The target is a response regulator from Acetobacteraceae: MANHGSNTGHRPLKVLVVEDELLIADYLGQVIEDAGHEVAGIAPTVAAALRILDGETVDLVSLDVKLPGGADGVDLAGMLRARGGPPFLFVTGSGDPAFRARCEATGPLAILQKPVSPSALTAVLASAARGAERQEESGPSGSPPRDACG

The starting binder is a nanobody, numbered sequentially along its chain rather than by an antibody scheme: QVQLQESGGGLEQAGDSLRLSCAASGLTVEFHLMGWFRQAPGKEREFVAYISAFDGSTYYTNSVKGRFTISRDNAKNTVYLQMNSLKPEDTAVYYCARARFFTGLVSPEGYRYWGQGTQVTVSS

Predicted starting complex, target first:
Amino acid sequence: MANHGSNTGHRPLKVLVVEDELLIADYLGQVIEDAGHEVAGIAPTVAAALRILDGETVDLVSLDVKLPGGADGVDLAGMLRARGGPPFLFVTGSGDPAFRARCEATGPLAILQKPVSPSALTAVLASAARGAERQEESGPSGSPPRDACG
Amino acid sequence: QVQLQESGGGLEQAGDSLRLSCAASGLTVEFHLMGWFRQAPGKEREFVAYISAFDGSTYYTNSVKGRFTISRDNAKNTVYLQMNSLKPEDTAVYYCARARFFTGLVSPEGYRYWGQGTQVTVSS
Repeated sequence: MANHGSNTGHRPLKVLVVEDELLIADYLGQVIEDAGHEVAGIAPTVAAALRILDGETVDLVSLDVKLPGGADGVDLAGMLRARGGPPFLFVTGSGDPAFRARCEATGPLAILQKPVSPSALTAVLASAARGAERQEESGPSGSPPRDACG
Repeated sequence: QVQLQESGGGLEQAGDSLRLSCAASGLTVEFHLMGWFRQAPGKEREFVAYISAFDGSTYYTNSVKGRFTISRDNAKNTVYLQMNSLKPEDTAVYYCARARFFTGLVSPEGYRYWGQGTQVTVSS
């Protein structure tokens, strides 16, 4: 099998896929790996996702909103925000504006409609990779933030 | 970097038992579906068994049911294949692999990462 990490950013992201539908999970994982990133795991429930987050470095979470077991993807997004966890995106089959508004309130990088376009997901992955690089380059400062290069 | 390393192969007599190990680095075996395949001389790589992520559900090809057991030890990040009642037909190179998909898992194309293999030889 050919080596992964050869086609996009310098450092592969480790992406957790939270999705209980096996065909969708396989598809998302394939798009992530084809984009040069790694799948940290696939979790069918919030509880499984939290176990992976506790045991692995995770750079980005892809959240399906509907999940079995009472807690859903919006609940997990809230937990990530509360705990300072990695950034996340939603993958959803719903076009309901009220439902979309609830997702947006959690501060996701994106909300992608099923069926997920490979180019749309790849663009989110590229954006997340740039965000991770900016965080690594930022240093602590006792003065106001620096101006943009000028 | 994902690496899978099989060990425990060797020369056995028919009726003997042998346990293969697959030590993983760069992935956590509990979080993925993991499989064993084998390749006899002159044949294509064929499915033997898999163990599912998390709940550890297992599936076996018919020729090994009741004789082989796939398992894992999450603390050691290792997958095992216990092979009992070995037959000369079990002679092959055995490969550990991590599934790419949750579907289509009895074919080699359903798997992304592979070990280098360990030889099992069963004499009559």

The site on the target includes a helix carrying Leu22, Asp26, Gln30 and Glu33, a strand carrying Ile42, and another helix carrying Ala48, Arg51 and Ile52, followed by Glu56 in a loop. The nanobody reaches it with its CDR1, CDR2 and CDR3 loops. Nothing here is measured at the bench: structures and binding outcomes alike are computed.

## Design 1: positions 28, 30 and 112

What do p.Thr28Lys, p.Glu30Arg and p.Arg112Gln do together? The nanobody is predicted to bind far worse than the starting design. Originally, its Thr28 hydrogen-bonds to target Glu56, while its Glu30 and Arg112 form salt bridges with target Arg51 and Glu33. The variant has no reliable pose. Placing arginine opposite Arg51 may cause repulsion, but that change is not isolated.

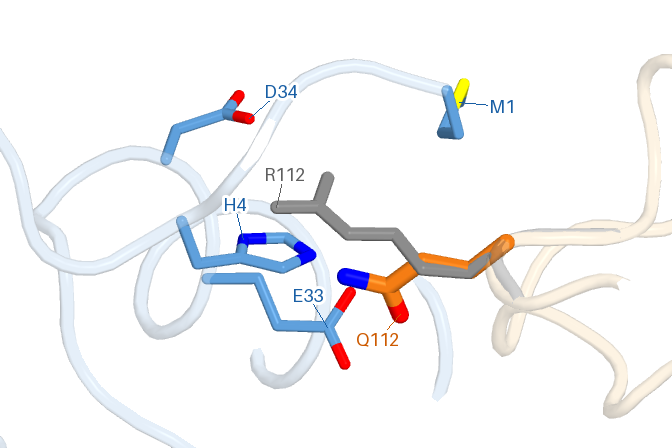
Substitution p.Arg112Gln overlaid on the earlier pose, with the old side chain gray, the new one orange, and target residues including Glu33 and Asp34 blue. In every panel, a dashed line is a polar contact in that particular model; the text follows the consensus of the predictions, so the two can differ.

## Design 2: positions 31, 101 and 103

How does the starting design take p.Phe31Tyr, p.Phe101Tyr and p.Thr103Gly? Computed binding goes down sharply. Beforehand, binder Phe31 rests on target Ile52 and Glu56, binder Phe101 on target Asp26 and Gln30, and binder Thr103 hydrogen-bonds to Asp26. Afterwards, the placement is uncertain. Added hydroxyls or a looser loop could each contribute.

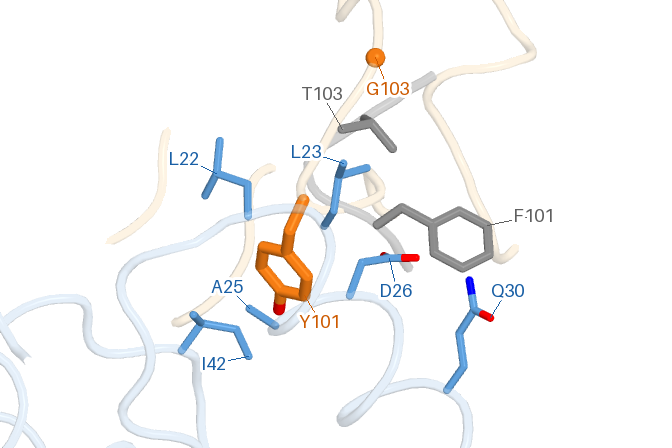
Substitutions p.Phe101Tyr and p.Thr103Gly near target Leu22, Asp26 and Gln30.

## Design 3: position 101

What follows from p.Phe101Thr alone? It is predicted to be harmful. The ring lying against target Asp26 and Gln30 is gone, and no dependable pose emerges. Threonine may be too small and polar to cover this stretch of helix.

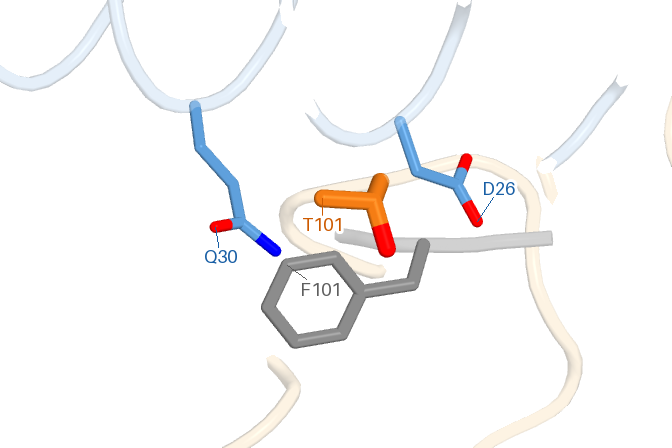
Substitution p.Phe101Thr beside target Asp26 and Gln30.

## Design 4: position 98

How does p.Arg98Tyr fare? It is predicted to destabilize the complex greatly. Binder Arg98 forms a salt bridge with target Glu33, which neutral tyrosine cannot reproduce. The missing charge is a likely cause, although the variant cannot be placed with confidence.

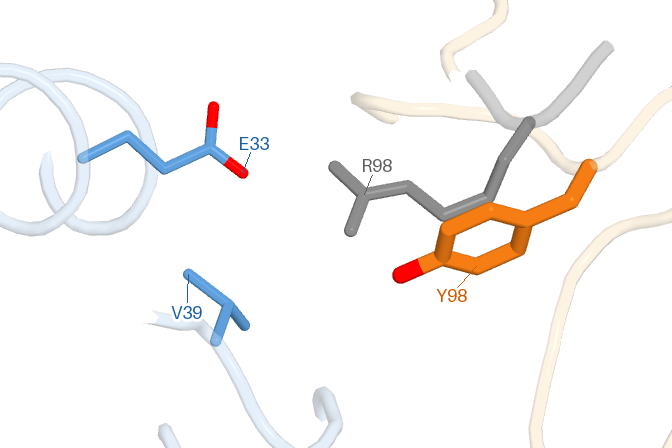
Substitution p.Arg98Tyr with target Glu33 and Val39.

## Design 5: position 112

What does p.Arg112Gln do by itself? The design is predicted to bind worse, so the starting sequence remains the best design so far. Binder Arg112 leans on target Glu33 and pairs with its charge. Glutamine's contacts are unresolved, but the result suggests that polarity alone does not replace a positive charge.

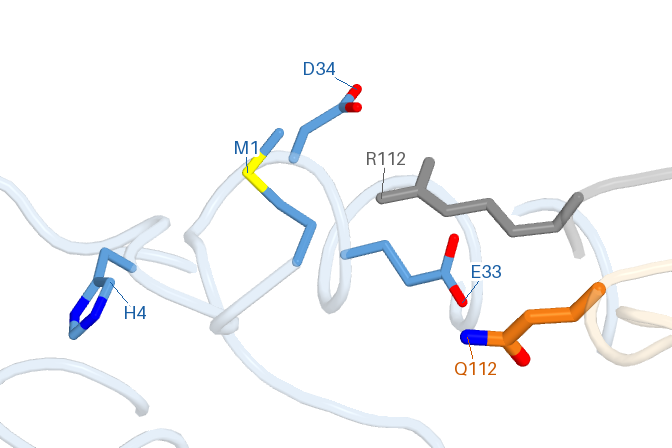
Substitution p.Arg112Gln near target Glu33 and Asp34.

## Design 6: position 103

What is the effect of p.Thr103Phe? The modelled interface improves, making this the best design so far. Threonine hydrogen-bonds to target Asp26 through backbone and side chain, whereas phenylalanine lies against target Leu22, Leu23 and Asp26. Covering the hydrophobic leucines probably outweighs the lost hydrogen bonding.

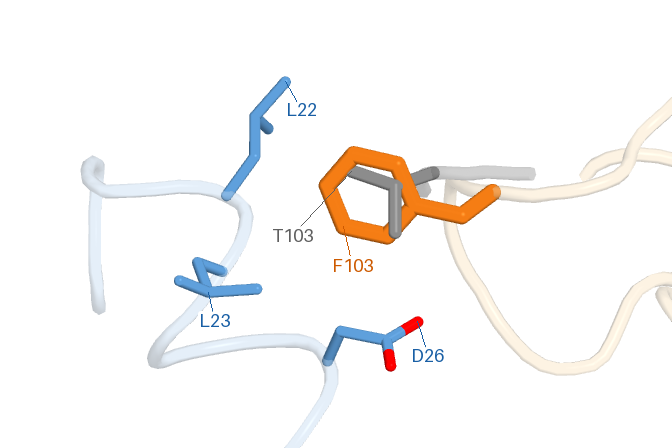
Substitution p.Thr103Phe with target Leu22, Leu23 and Asp26.

## Design 7: position 31

With binder Phe103 carried forward, what does p.Phe31Arg do? Computed binding goes down steeply. Binder Phe31 touches target Ile52, Gly55 and Glu56, while the arginine variant finds no convincing pose. A charged group may sit poorly against hydrophobic Ile52, even with an acid nearby.

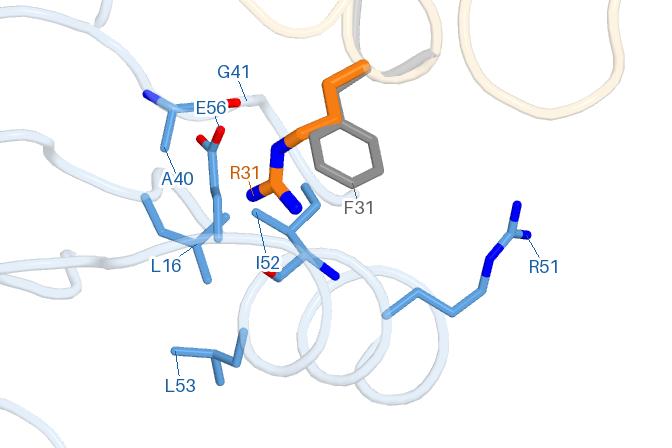
Substitution p.Phe31Arg overlaid on the earlier pose, near target Arg51, Ile52 and Glu56.

## Design 8: positions 54, 101 and 103

What comes of combining p.Phe54Tyr, p.Phe101Tyr and p.Phe103Ser? The set is predicted to be very harmful. In design 6, binder Phe54 meets target Arg51 and Ile52, and binder Phe101 spreads from target Asp26 to Glu33 and across to Val39 and Ile42. Serine removes the ring covering target Leu22 and Leu23. Each change makes a packing residue more polar, but no trustworthy pose shows which matters most.

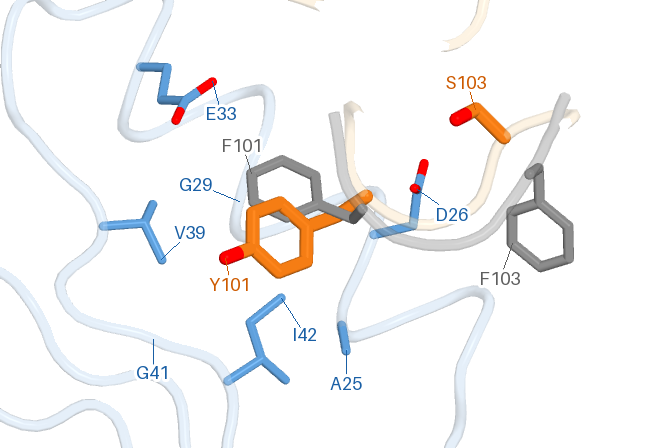
Substitutions p.Phe101Tyr and p.Phe103Ser overlaid on the earlier pose, with target Asp26, Glu33, Val39 and Ile42.

## Design 9: position 112

How does p.Arg112Lys compare with the best design so far? The modelled interface deteriorates. Lysine keeps the salt bridge to target Glu33, but binder Arg98 loses its bridge to that residue as binder Arg100 gains one. Binder Phe102 stops packing against target Asp26, while binder Phe31 and Phe54 pick up target Arg51 and Ala48. Arginine's shape may therefore matter alongside its charge.

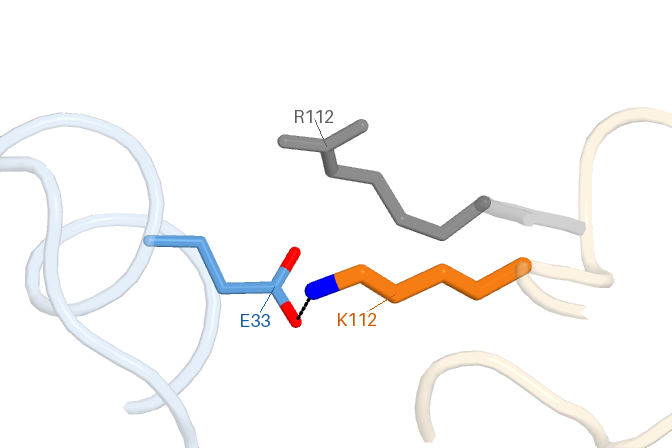
Substitution p.Arg112Lys beside target Glu33.

## Design 10: position 102

What happens with p.Phe102Trp? The nanobody is predicted to bind much worse. Its Phe102 nestles among target Leu22, Asp26 and Ile42, with a backbone hydrogen bond to Asp26. With tryptophan the pose becomes doubtful, perhaps because the double ring is too bulky for that space.

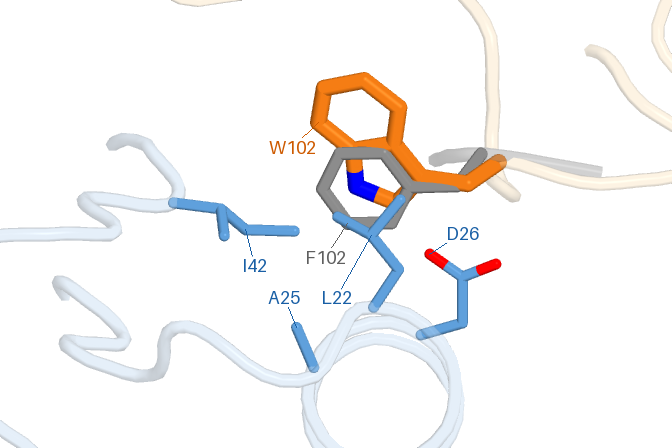
Substitution p.Phe102Trp among target Leu22, Ala25, Asp26 and Ile42.

## Design 11: positions 30, 31 and 105

What do p.Glu30Asp, p.Phe31Met and p.Leu105Val bring? Together they are predicted to stabilize the complex, and all three join Phe103 in the best design so far. Binder Asp30 keeps the salt bridge to target Arg51. Flexible Met31 contacts target Ala48, Arg51 and Ile52, where phenylalanine touches Ile52, Gly55 and Glu56. Binder position 105 makes no lasting target contact in either form.

Nearby, binder His32 gains packing and a hydrogen bond with target Glu56, as binder Thr28 loses its bond there. Binder Phe54 leaves target Arg51 and Ile52 for Pro44. The gain may reflect this rearrangement, but no single substitution can be credited.

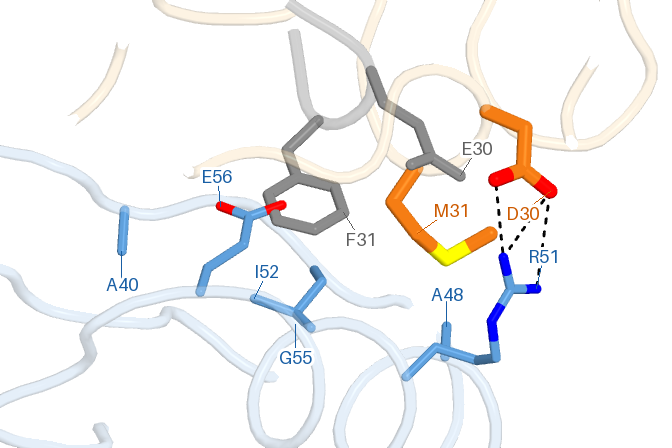
Substitutions p.Phe31Met and p.Glu30Asp with target Ala48, Arg51, Ile52 and Glu56.

## Design 12: position 107

How does design 11 respond to p.Ser107Val? The modelled interface deteriorates badly. Neither side chain touches the target consistently, yet the pose shifts: binder Phe101 loses target Asp26, and binder Phe103 loses target Leu22. Direct contacts do not explain this; branched valine may reshape CDR3.

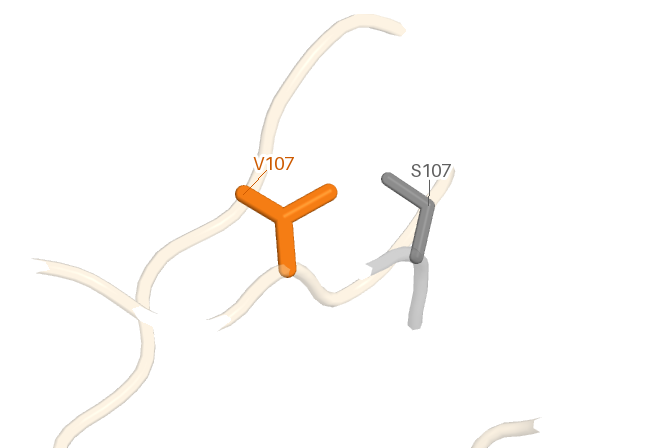
Substitution p.Ser107Val, with the old binder overlaid on the new pose and no target residue close enough to draw.

## Design 13: position 27

What does p.Leu27Asp do? It is predicted to be strongly harmful. Binder Leu27 rests against target Glu56, and the aspartate variant has no settled placement. Repulsion between the acids is one possibility, and loss of hydrophobic packing another.

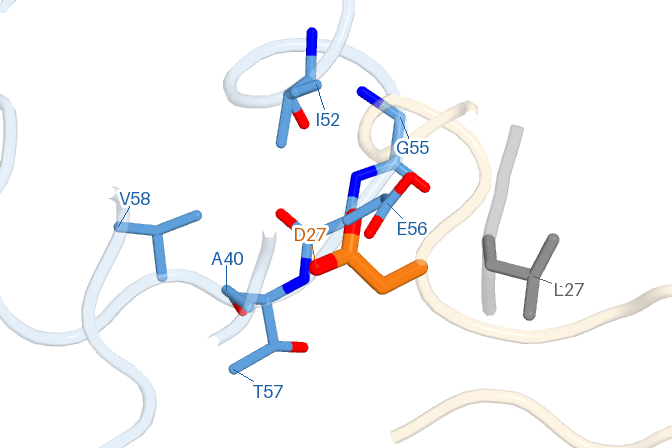
Substitution p.Leu27Asp overlaid on the earlier pose, near target Ile52, Gly55 and Glu56.

## Design 14: position 27 again

And the opposite charge, p.Leu27Lys? This design is also predicted to bind far worse than design 11. Lysine could in principle pair with target Glu56, but no credible pose replaces leucine's contact. Since both charges fare poorly, leucine's nonpolar bulk probably matters, perhaps by supporting CDR1.

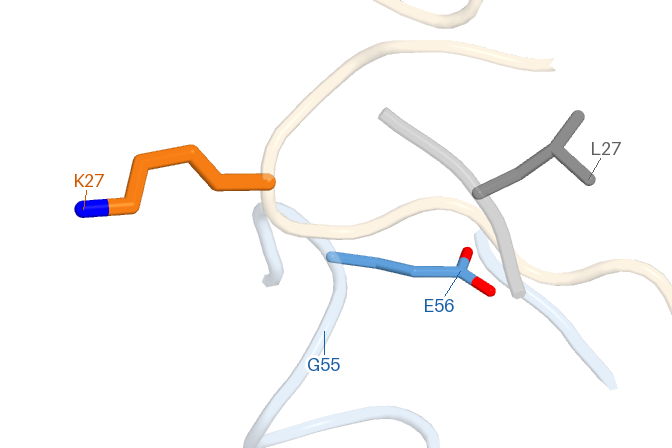
Substitution p.Leu27Lys overlaid on the earlier pose, beside target Gly55 and Glu56.

## Design 15: positions 27, 100 and 103

Where do p.Leu27Ser, p.Arg100Tyr and p.Phe103Glu lead? Computed binding goes down a long way. The binder gives up the leucine against target Glu56, the arginine now bridging to target Glu33, and the ring over target Leu22, Leu23 and Asp26. The new glutamate might also repel Asp26, but the pose is unreliable and the effects cannot be separated.

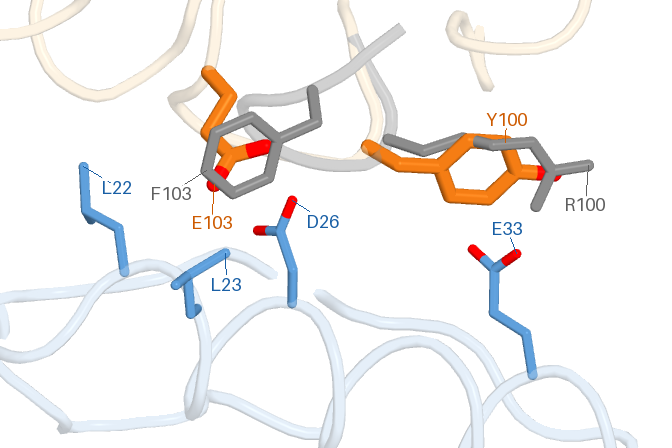
Substitutions p.Phe103Glu and p.Arg100Tyr overlaid on the earlier pose, with target Leu22, Leu23, Asp26 and Glu33.

## Design 16: positions 101, 102 and 103

What results from p.Phe101Leu, p.Phe102Tyr and p.Phe103His? The nanobody is predicted to bind better, and all three are kept. Its Leu101 holds on to target Gly29, Gln30 and Val39, without phenylalanine's reach to Asp26 and Glu33. Its Tyr102 preserves the packing against target Leu22 and Ile42 and the backbone bond to Asp26. Its His103 leaves the target leucines to pack and hydrogen-bond with Asp26 and Gln30.

Elsewhere, binder Arg98 and Arg112 gain salt bridges to target Glu38 and Glu33, respectively, and binder Phe54 trades target Ala48 for Leu22. A closer polar match may explain the gain, which belongs to the set as a whole.

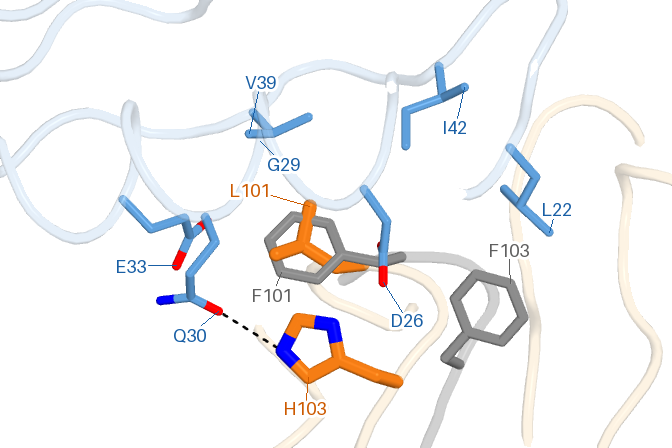
Substitutions p.Phe101Leu and p.Phe103His with target Asp26, Gly29, Gln30 and Val39.

## What the predictions favor

Design 16 is the best overall and is predicted to bind far better than the start. It carries p.Glu30Asp, p.Phe31Met, p.Phe101Leu, p.Phe102Tyr, p.Thr103His and p.Leu105Val.

Its sequence is: QVQLQESGGGLEQAGDSLRLSCAASGLTVDMHLMGWFRQAPGKEREFVAYISAFDGSTYYTNSVKGRFTISRDNAKNTVYLQMNSLKPEDTAVYYCARARLYHGVVSPEGYRYWGQGTQVTVSS

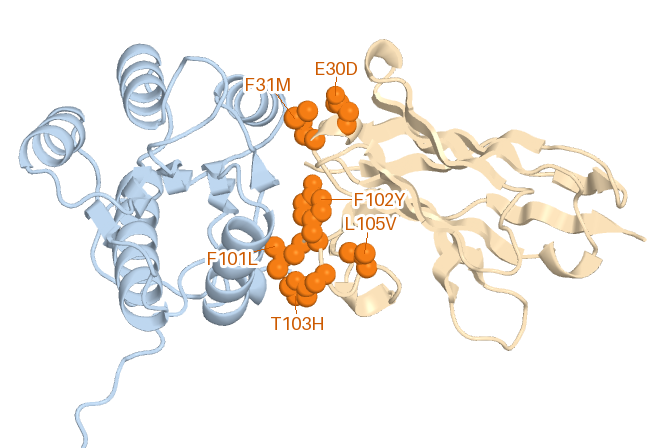
The final complex, with the target pale blue, the binder pale orange, and side chains that differ from the start as orange spheres.

In CDR3, the predictions favor arginines at 98, 100 and 112, facing target Glu33 and Glu38. Position 101 suits a hydrophobic leucine or phenylalanine, and 102 a single aromatic ring against target Leu22 and Ile42. Position 103 can cover the target leucines with phenylalanine or, alongside binder Leu101 and Tyr102, hydrogen-bond to target Asp26 and Gln30 with histidine.

In CDR1, they favor Leu27 and His32 against target Glu56, an acid at 30 opposite target Arg51, and a nonpolar side chain at 31 over target Ile52. In CDR2, Phe54 adds packing, though its partners vary.

The predictions argue against charge at binder positions 27 and 31, tyrosine at 98, threonine at 101, tryptophan at 102, and glutamine or even lysine at 112. They also disfavor valine at 107, even though that position has no steady contact with the target.